Client: An arginine on one of the target's helices meets both chains of my antibody Fv. The target is a contact-dependent growth inhibition system immunity protein from Nocardia.

Its sequence is: MTLEDLDGRWPDPGPDATRLVRTVHRLRRKPLASLGTEDLRVLMAQQVGIQFVLPTVIDKLRSTPLASGDFYPGDLLIATLRAMGPNFSAEQRSELRSIVEWVRSHDYDNAPSELWPLVATL

My starting Fv is: VH: QVQLVQSGAEVKKPGASVKVSCKASGYTFTYHALHWVRQAPGQGLEWMGRIDPLRDETKYAPRLQDRVTMTRDTSTSTVYMELSSLRSEDTAVYYCARLSVLDPDYWGQGTTVTVSS VL: DVVMTQSPLSLPVTLGQPASISCKSSQSLLLKYLPAALNWFQQRPGQSPRRLIYEASNRDSGVPDRFSGSGSGTDFTLKISRVEAEDVGVYYCMQDKKVPYTFGQGTRLEIK

Folding the sequences together gives this model.
């Protein structure tokens, strides 16, 4: 089961597509169960298929709040909080707040500094 | 409607143990740490420790560390605080509390523990 | 442990007049990326405590705007701009920067 299966096929990228665009198109055809942390970070940062991948993202953040893609510890959490919008359920918002509270209490010094301005807007 | 409901009052002799329960409802139990705070008669508040129910992680005030144990049961959404080797100075009201920065605080009704010979 | 010292310990106030409570910590409560780790709690007679202020100056939801917190580092103040009858109780500052979290001794606010 892929995002393409759930959210419809996109036209193939044109010859001028950036690496990022090509990556997103490739990730939409990748099985959801096989998406790694960096794959999820990219999809969240680009706001692609959020409603379908968010449960998996939250499961990963629940286990490892500062889970790292390719950029830095906590980059998945940052991407997820930046993507937060009306389509996040009340339960999903509540769980993300709980994850942030845990980081604040247990891992403050290791968290990316970008987290804290985002928390203020929650 | 978040609620923290504590077990009833206890009367104990010195040297005994007491175990106070705190049942959470109205929110997802594993999302928030629960703290224990006590208040001796006519005295101020003393933080005893906290438990993070998701990971079963505890942190205790060093002064009580040798005598306090906090546990949880996720199936009943309940935390427990056990204090051993009771002394008369342990006479207090014991509160459980959900103390979050991003959300309002919630407190149990308190449990009076009286230690008398 | 971080020692929290409140003054005054007893505060009789005339209805409608301002009240001010001081809290001093033995160590800095500053955080690098967040406001100071200082909270104010109210305990009305016969009730459980309730948080009024977090992060030195942020009011919790539902707390009247007559309550305000200020200060930084080691010196903090809770102010009530116009005391009402329902404000009777004991007020505690608490630090949550370092375990063990510690409270001030409490300030008993009474109506004259």
């Amino acid at each position: 089961m892929t995002l393409e299966d759930l959210d419809g096929r996109w036209p193939d990228p044109g010859p001028d597509a950036t690496r990022l665009v090509r990556t997103v198109h490739r990730l939409r055809r990748k099985p959801l169960a096989s998406l790694g942390t960096e794959d999820l970070r990219v999809l969240m940062a680009q706001q692609v298929g959020i409603q379908f991948v968010l449960p998996t993202v939250i499961d990963k953040l629940r286990s490892t709040p500062l889970a790292s893609g390719d950029f830095y510890p906590g980059d998945l959490l940052i991407a997820t909080l930046r993507a937060m919008g009306p389509n996040f359920s009340a339960e999903q918002r509540s769980e993300l707040r709980s994850i942030v509270e845990w980081v604040r209490s247990h891992d403050y010094d290791n968290a990316p500094s970008e987290l804290w301005p985002l928390v203020a807007t929650l | 409607q978040v609620q923290l409901v504590q077990s009833g009052a206890e009367v104990k002799k010195p040297g005994a143990s007491v175990k106070v329960s705190c049942k959470a409802s109205g929110y997802t139990f594993t999302y928030h740490a629960l703290h224990w705070v006590r208040q001796a008669p006519g005295q101020g508040l003393e933080w005893m420790g906290r438990i993070d129910p998701l990971r079963d992680e505890t942190k205790y005030a060093p002064r009580l560390q040798d005598r306090v144990t906090m546990t949880r049961d996720t199936s009943t959404s309940t935390v427990y605080m056990e204090l051993s080797s009771l002394r008369s100075e342990d006479t207090a009201v014991y509160y459980c509390a959900r103390l979050s920065v991003l959300d309002p605080d919630y407190w149990g009704q308190g449990t009076t523990v009286t230690v008398s010979s | 442990d971080v020692v929290m010292t409140q003054s005054p310990l007893s505060l009789p106030v005339t209805l409608g007049q301002p009240a001010s409570i001081s809290c001093k910590s033995s160590q800095s409560l500053l955080l690098k990326y967040l406001p100071a780790a200082l909270n104010w709690f109210q305990q009305r007679p016969g009730q459980s405590p309730r948080r009024l202020i977090y992060e030195a100056s942020n009011r919790d939801s539902g707390v009247p705007d007559r309550f305000s917190g200020s200060g930084s580092g080691t010196d903090f103040t809770l102010k009530i701009s116009r005391v009402e009858a329902e404000d009777v109780g004991v007020y505690y500052c608490m630090q949550d920067k370092k375990v063990p979290y510690t409270f001030g001794q409490g300030t008993r606010l009474e109506i004259k």

Consultant: That is Arg104, numbering sequentially along each chain rather than by an antibody scheme. It forms a salt bridge with light-chain Glu55 and lies against light-chain Leu34 and heavy-chain Val101. All structures and binding effects here are computed, so experiments might show something different.

Client: What about light-chain Leu31→Arg?

Consultant: The leucine only grazes target Arg104 and Tyr108, and predicted binding is essentially unchanged. The arginine rests on Tyr108 but brings positive charge near Arg104, so gain and cost may cancel. The starting design remains the current lead.

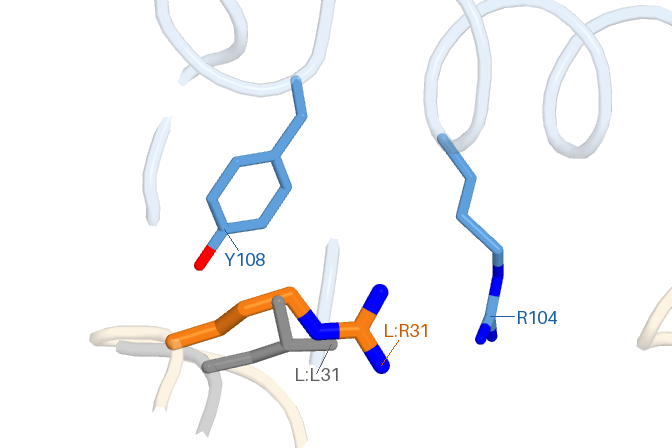
Light-chain Leu31→Arg, with the old side chain gray, the new one orange, and target Arg104 and Tyr108 blue. Here and below, any dashes link polar atoms that lie close in one sampled model; the discussion ignores those that don't recur across predictions.

Client: And heavy-chain Tyr31→Phe/Leu54→Glu?

Consultant: Tyr31 lies across target Glu91, Ser94, Glu95 and Ser98, hydrogen bonding to both glutamates, while Leu54 leans on target Arg62. The predicted effect is neutral, so neither is kept. Phenylalanine loses those bonds but covers the same patch, and glutamate still meets Arg62. Elsewhere, light-chain Leu34 gains a backbone hydrogen bond to target Tyr108, and heavy-chain Leu102 loses one to target Arg97. Tyr31's hydroxyl seems dispensable in this combination.

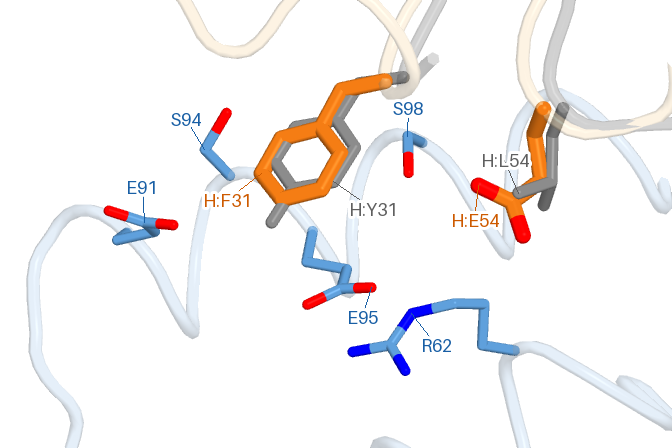
Heavy-chain Tyr31→Phe/Leu54→Glu beside target Arg62, Glu91, Ser94, Glu95 and Ser98.

Client: How does heavy-chain Glu57→Tyr/light-chain Glu55→Leu fare?

Consultant: Glu57 brushes target Trp102 and His106, and Glu55 pairs with Arg104. This mutant is predicted to bind far worse. It has no reliable pose to inspect. Leucine cannot make the salt bridge, a plausible cost, but the tyrosine could also contribute.

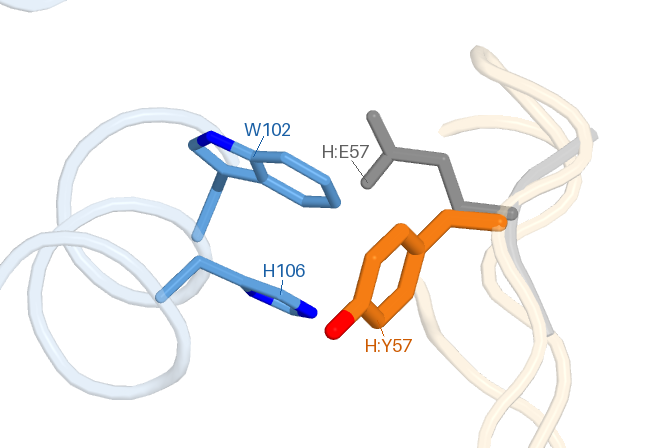
Heavy-chain Glu57→Tyr near target Trp102 and His106.

Client: What does heavy-chain Arg50→Lys do?

Consultant: Arg50 is just within reach of target Ser105 and His106. The mutation is expected neither to help nor to hurt, and is left out. Lysine keeps the charge and the same marginal contacts, which probably explains the tie.

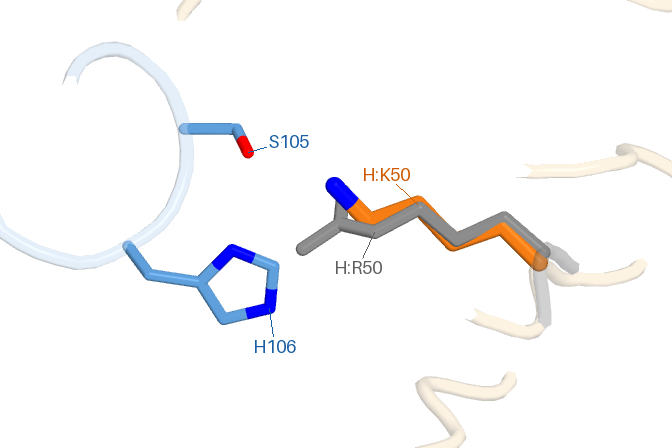
Heavy-chain Arg50→Lys beside target Ser105 and His106.

Client: Take heavy-chain Tyr31→Val/light-chain Glu55→Ile.

Consultant: Tyr31 covers the target helix from Glu91 to Ser98, and Glu55 balances Arg104's charge. The predicted effect is strongly negative. The docking is uncertain, but valine offers less surface than the ring, and isoleucine has no charge. Either loss could be responsible.

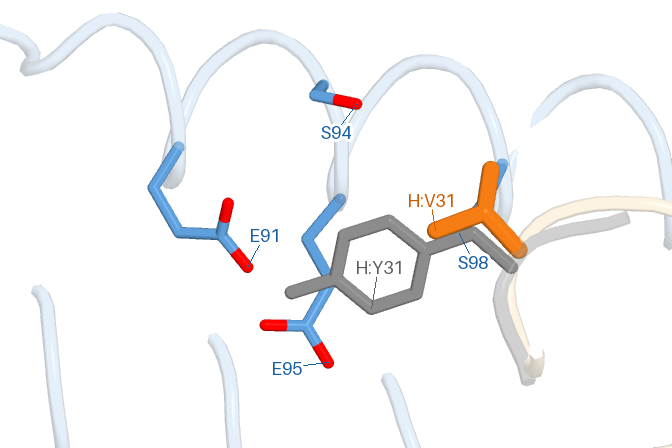
Heavy-chain Tyr31→Val, overlaid on the current lead's pose, with target Glu91, Ser94, Glu95 and Ser98.

Client: What happens with light-chain Leu34→Pro?

Consultant: Leu34 nestles against target Arg104, Tyr108 and Trp116. Predicted binding is about the same, so the current lead stands. Proline makes no lasting contact, but light-chain Lys32 now touches Tyr108 and hydrogen bonds to the backbone of target Asp109, while light-chain Tyr33 reaches target Pro117. The neighbours appear to compensate.

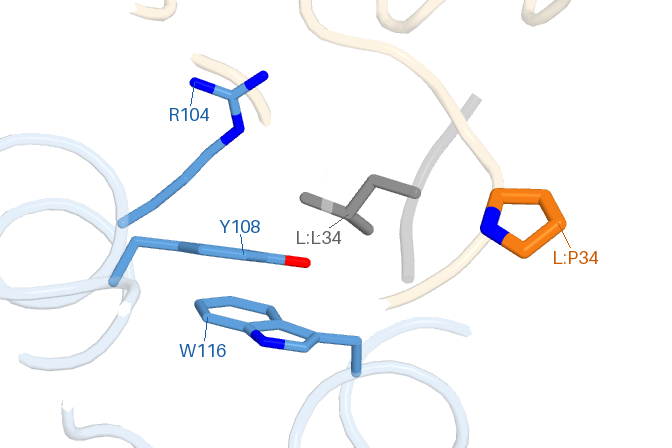
Light-chain Leu34→Pro with target Arg104, Tyr108 and Trp116.

Client: And heavy-chain Leu102→Glu/light-chain Tyr33→Val?

Consultant: Leu102 sits against target Arg97, Val100 and Glu101, its backbone hydrogen bonding to Arg97 and Glu101. Tyr33 contacts target Tyr108, Ser113 and Trp116, with a backbone bond to Tyr108. The pair is expected to hurt badly, and no dependable pose emerges. An acid beside Val100 and Glu101 could be unfavorable, as could removing a ring from an aromatic patch.

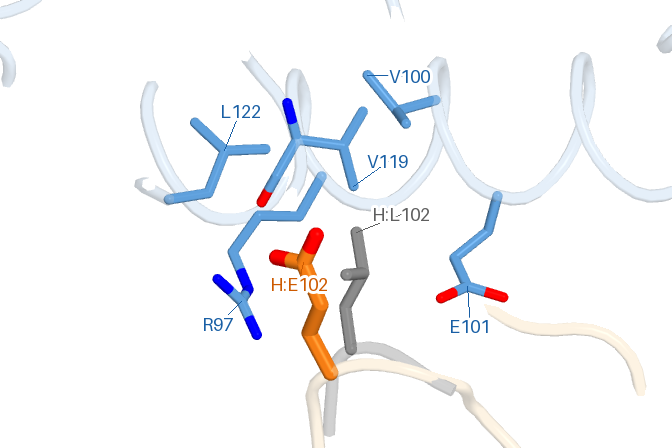
Heavy-chain Leu102→Glu, overlaid on the current lead's pose, among target Arg97, Val100, Glu101, Val119 and Leu122.

Client: What about heavy-chain Tyr31→Asp/light-chain Leu34→Ile?

Consultant: Tyr31 bonds to target Glu91 and Glu95, and Leu34 touches target Arg104, Tyr108 and Trp116. Binding is predicted to be much worse. The new contacts are unresolved. Aspartate removes the ring and might repel those glutamates, though isoleucine's share is unknown.

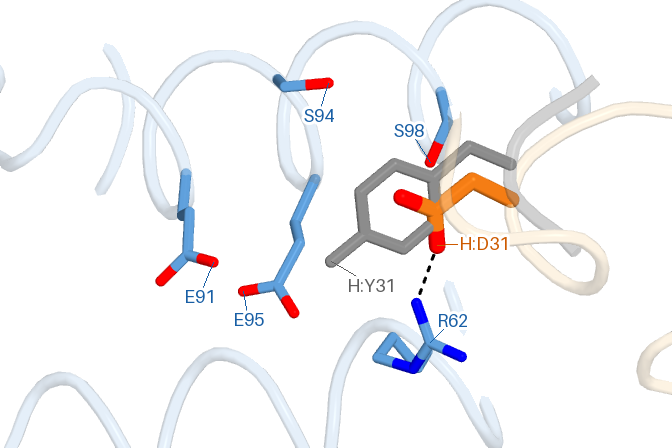
Heavy-chain Tyr31→Asp near target Arg62, Glu91, Ser94, Glu95 and Ser98.

Client: How about heavy-chain Asp52→Ser/Leu54→Asp?

Consultant: Asp52 hydrogen bonds to target His106, and Leu54 rests on target Arg62. The predicted effect is large and negative, with the Fv's placement unclear. Serine may be a poorer partner for the histidine, or aspartate too short to lie along Arg62 as leucine and glutamate do.

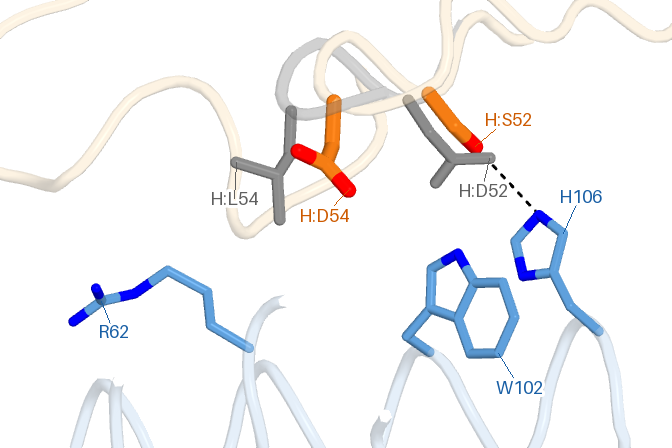
Heavy-chain Asp52→Ser/Leu54→Asp with target Arg62, Trp102 and His106.

Client: Consider heavy-chain Ser100→Leu/light-chain Leu34→Tyr.

Consultant: Ser100 skims target Glu101, while Leu34 lies by target Arg104, Tyr108 and Trp116. These mutations are expected to hurt greatly. Both add bulk, so crowding is possible, but there is no trustworthy pose to confirm it.

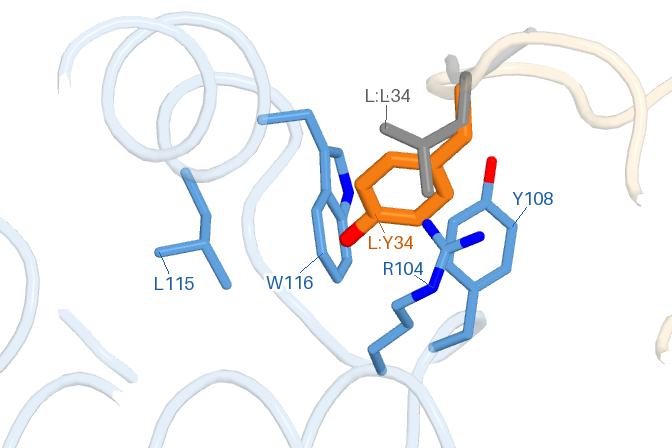
Light-chain Leu34→Tyr, overlaid on the current lead's pose, with target Arg104, Tyr108, Leu115 and Trp116.

Client: And heavy-chain Ala33→Asp/light-chain Leu30→Asp?

Consultant: Neither original residue touches the target consistently. This mutant is predicted to bind better and becomes the current lead, carrying both mutations forward. Asp33 rests against target His106 and hydrogen bonds to it, while Asp30 makes no stable contact. Heavy-chain Arg50 now meets His106 and bonds to the backbone of target Ser105, and heavy-chain Ser100 settles against target Glu101. A carboxylate suits a histidine donor, so this polar network may explain the gain, although neither mutation is assessed alone.

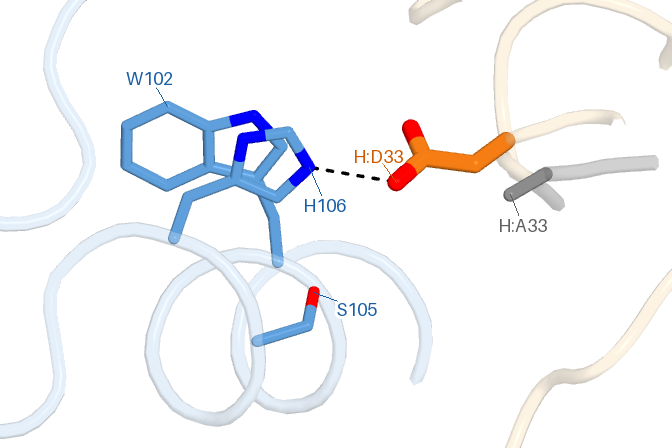
Heavy-chain Ala33→Asp beside target Trp102, Ser105 and His106.

Client: From there, what does heavy-chain Arg55→Leu do?

Consultant: Arg55 hydrogen bonds to the backbone of target Arg62 and lies on target Trp102. The predicted effect is sharply negative. No pose is convincing, but leucine's side chain cannot donate that bond or offer the tryptophan a flat, charged face, which likely matters.

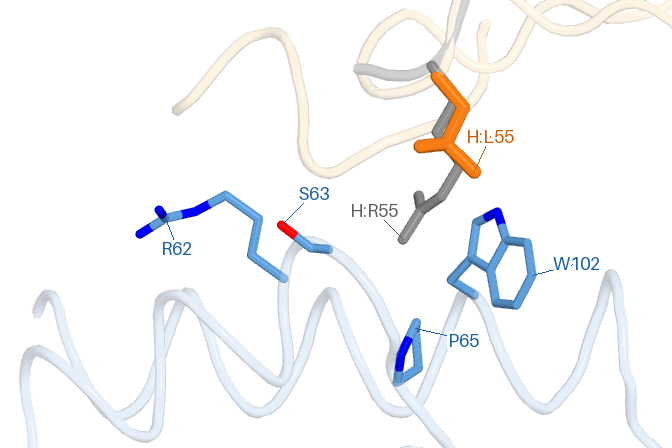
Heavy-chain Arg55→Leu, overlaid on the current lead's pose, with target Arg62, Ser63, Pro65 and Trp102.

Client: What about heavy-chain Tyr31→His?

Consultant: Tyr31 still spans target Glu91, Ser94, Glu95 and Ser98, bonding to both acids. The mutant is predicted to bind far worse. Histidine touches only Glu95 and Ser98 and makes neither bond. Since phenylalanine also lacks those bonds, the smaller, more polar ring's reduced coverage is the likelier cause.

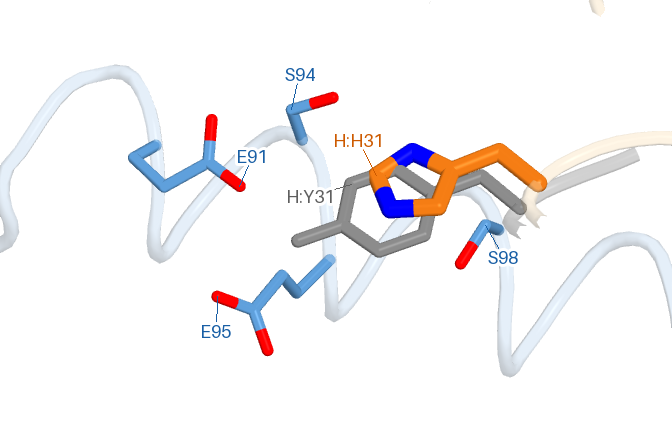
Heavy-chain Tyr31→His with target Glu91, Ser94, Glu95 and Ser98.

Client: And heavy-chain Tyr31→Gln/Asp103→Leu?

Consultant: Tyr31 covers that same patch, and Asp103 forms a salt bridge with target Arg97. This is expected to hurt. Glutamine bonds to target Ser94 and touches Ser98, while leucine meets Arg97 without pairing charges. Heavy-chain Ser100 trades packing for a hydrogen bond to target Glu101, and heavy-chain Leu102 loses target Val100. The new bonds apparently fail to offset the combined losses.

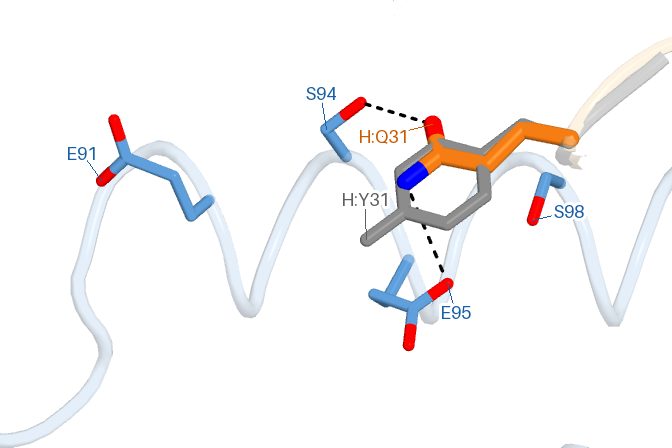
Heavy-chain Tyr31→Gln beside target Glu91, Ser94, Glu95 and Ser98.

Client: What happens with heavy-chain Asp105→Pro?

Consultant: Asp105, in CDR-H3, has no persistent contact with the target. The predicted effect is strongly positive, making this the current lead. Proline has none either, and the only addition is heavy-chain Asp103 nestling against target Arg97. That hardly explains so large a gain. Proline may stiffen the loop in a suitable shape, but this is conjecture.

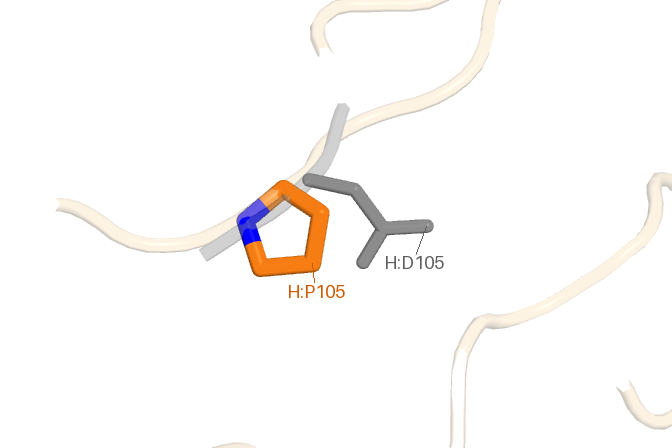
Heavy-chain Asp105→Pro, with no target residue near enough to draw.

Client: How does heavy-chain Tyr31→His/Arg50→Ile fare?

Consultant: Tyr31 lies on the target helix around Glu91 and Glu95, and Arg50 engages target His106 and the Ser105 backbone. This mutant is predicted to bind much worse, with no clear docking. Histidine alone is already expected to be costly, so any added cost of losing Arg50's contacts is unknown.

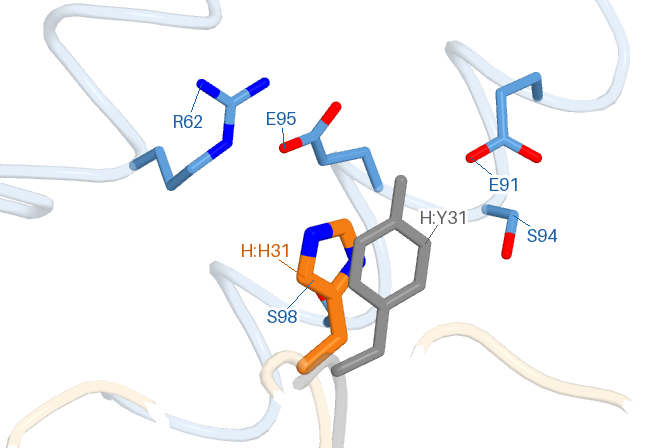
Heavy-chain Tyr31→His, overlaid on the current lead's pose, near target Arg62, Glu91, Ser94, Glu95 and Ser98.

Client: Which design comes out best overall?

Consultant: The one with heavy-chain Ala33→Asp/Asp105→Pro and light-chain Leu30→Asp, which is predicted to bind far better than the start and has a confidently modelled interface.

Its sequence is: VH: QVQLVQSGAEVKKPGASVKVSCKASGYTFTYHDLHWVRQAPGQGLEWMGRIDPLRDETKYAPRLQDRVTMTRDTSTSTVYMELSSLRSEDTAVYYCARLSVLDPPYWGQGTTVTVSS VL: DVVMTQSPLSLPVTLGQPASISCKSSQSLDLKYLPAALNWFQQRPGQSPRRLIYEASNRDSGVPDRFSGSGSGTDFTLKISRVEAEDVGVYYCMQDKKVPYTFGQGTRLEIK

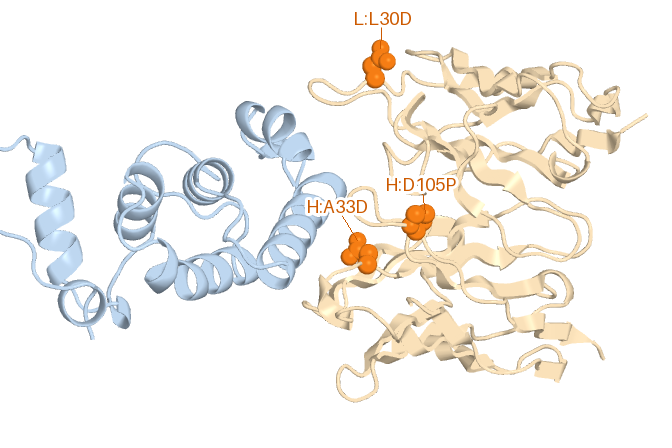
The final complex, with the target pale blue, the binder pale orange and the side chains that differ from the start as orange spheres.

Client: So what does this target want from a binder?

Consultant: On the heavy chain, the predictions favor tyrosine, or possibly phenylalanine, at 31 to cover the target helix from Glu91 to Ser98, and arginine at 55 to link target Arg62 and Trp102. They also favor proline at 105, away from the contact surface. Single mutations support each of these positions.

The evidence elsewhere is less direct. Heavy-chain Asp33 and Arg50 give target His106 polar partners, with heavy-chain Asp52 now bonding to Trp102. Acids at heavy-chain 103 and light-chain 55 pair with target Arg97 and Arg104, respectively. Heavy-chain Leu102 supplies a hydrophobic side chain for target Val100 and Val119, and light-chain Tyr33 a ring for target Tyr108 and Trp116.

The predictions argue most clearly against histidine at heavy-chain 31 and leucine at heavy-chain 55. Paired mutations also suggest avoiding small or acidic residues at heavy-chain 31, an acid at heavy-chain 102, extra bulk at heavy-chain 100 or light-chain 34, and hydrophobic replacements for either salt-bridging acid.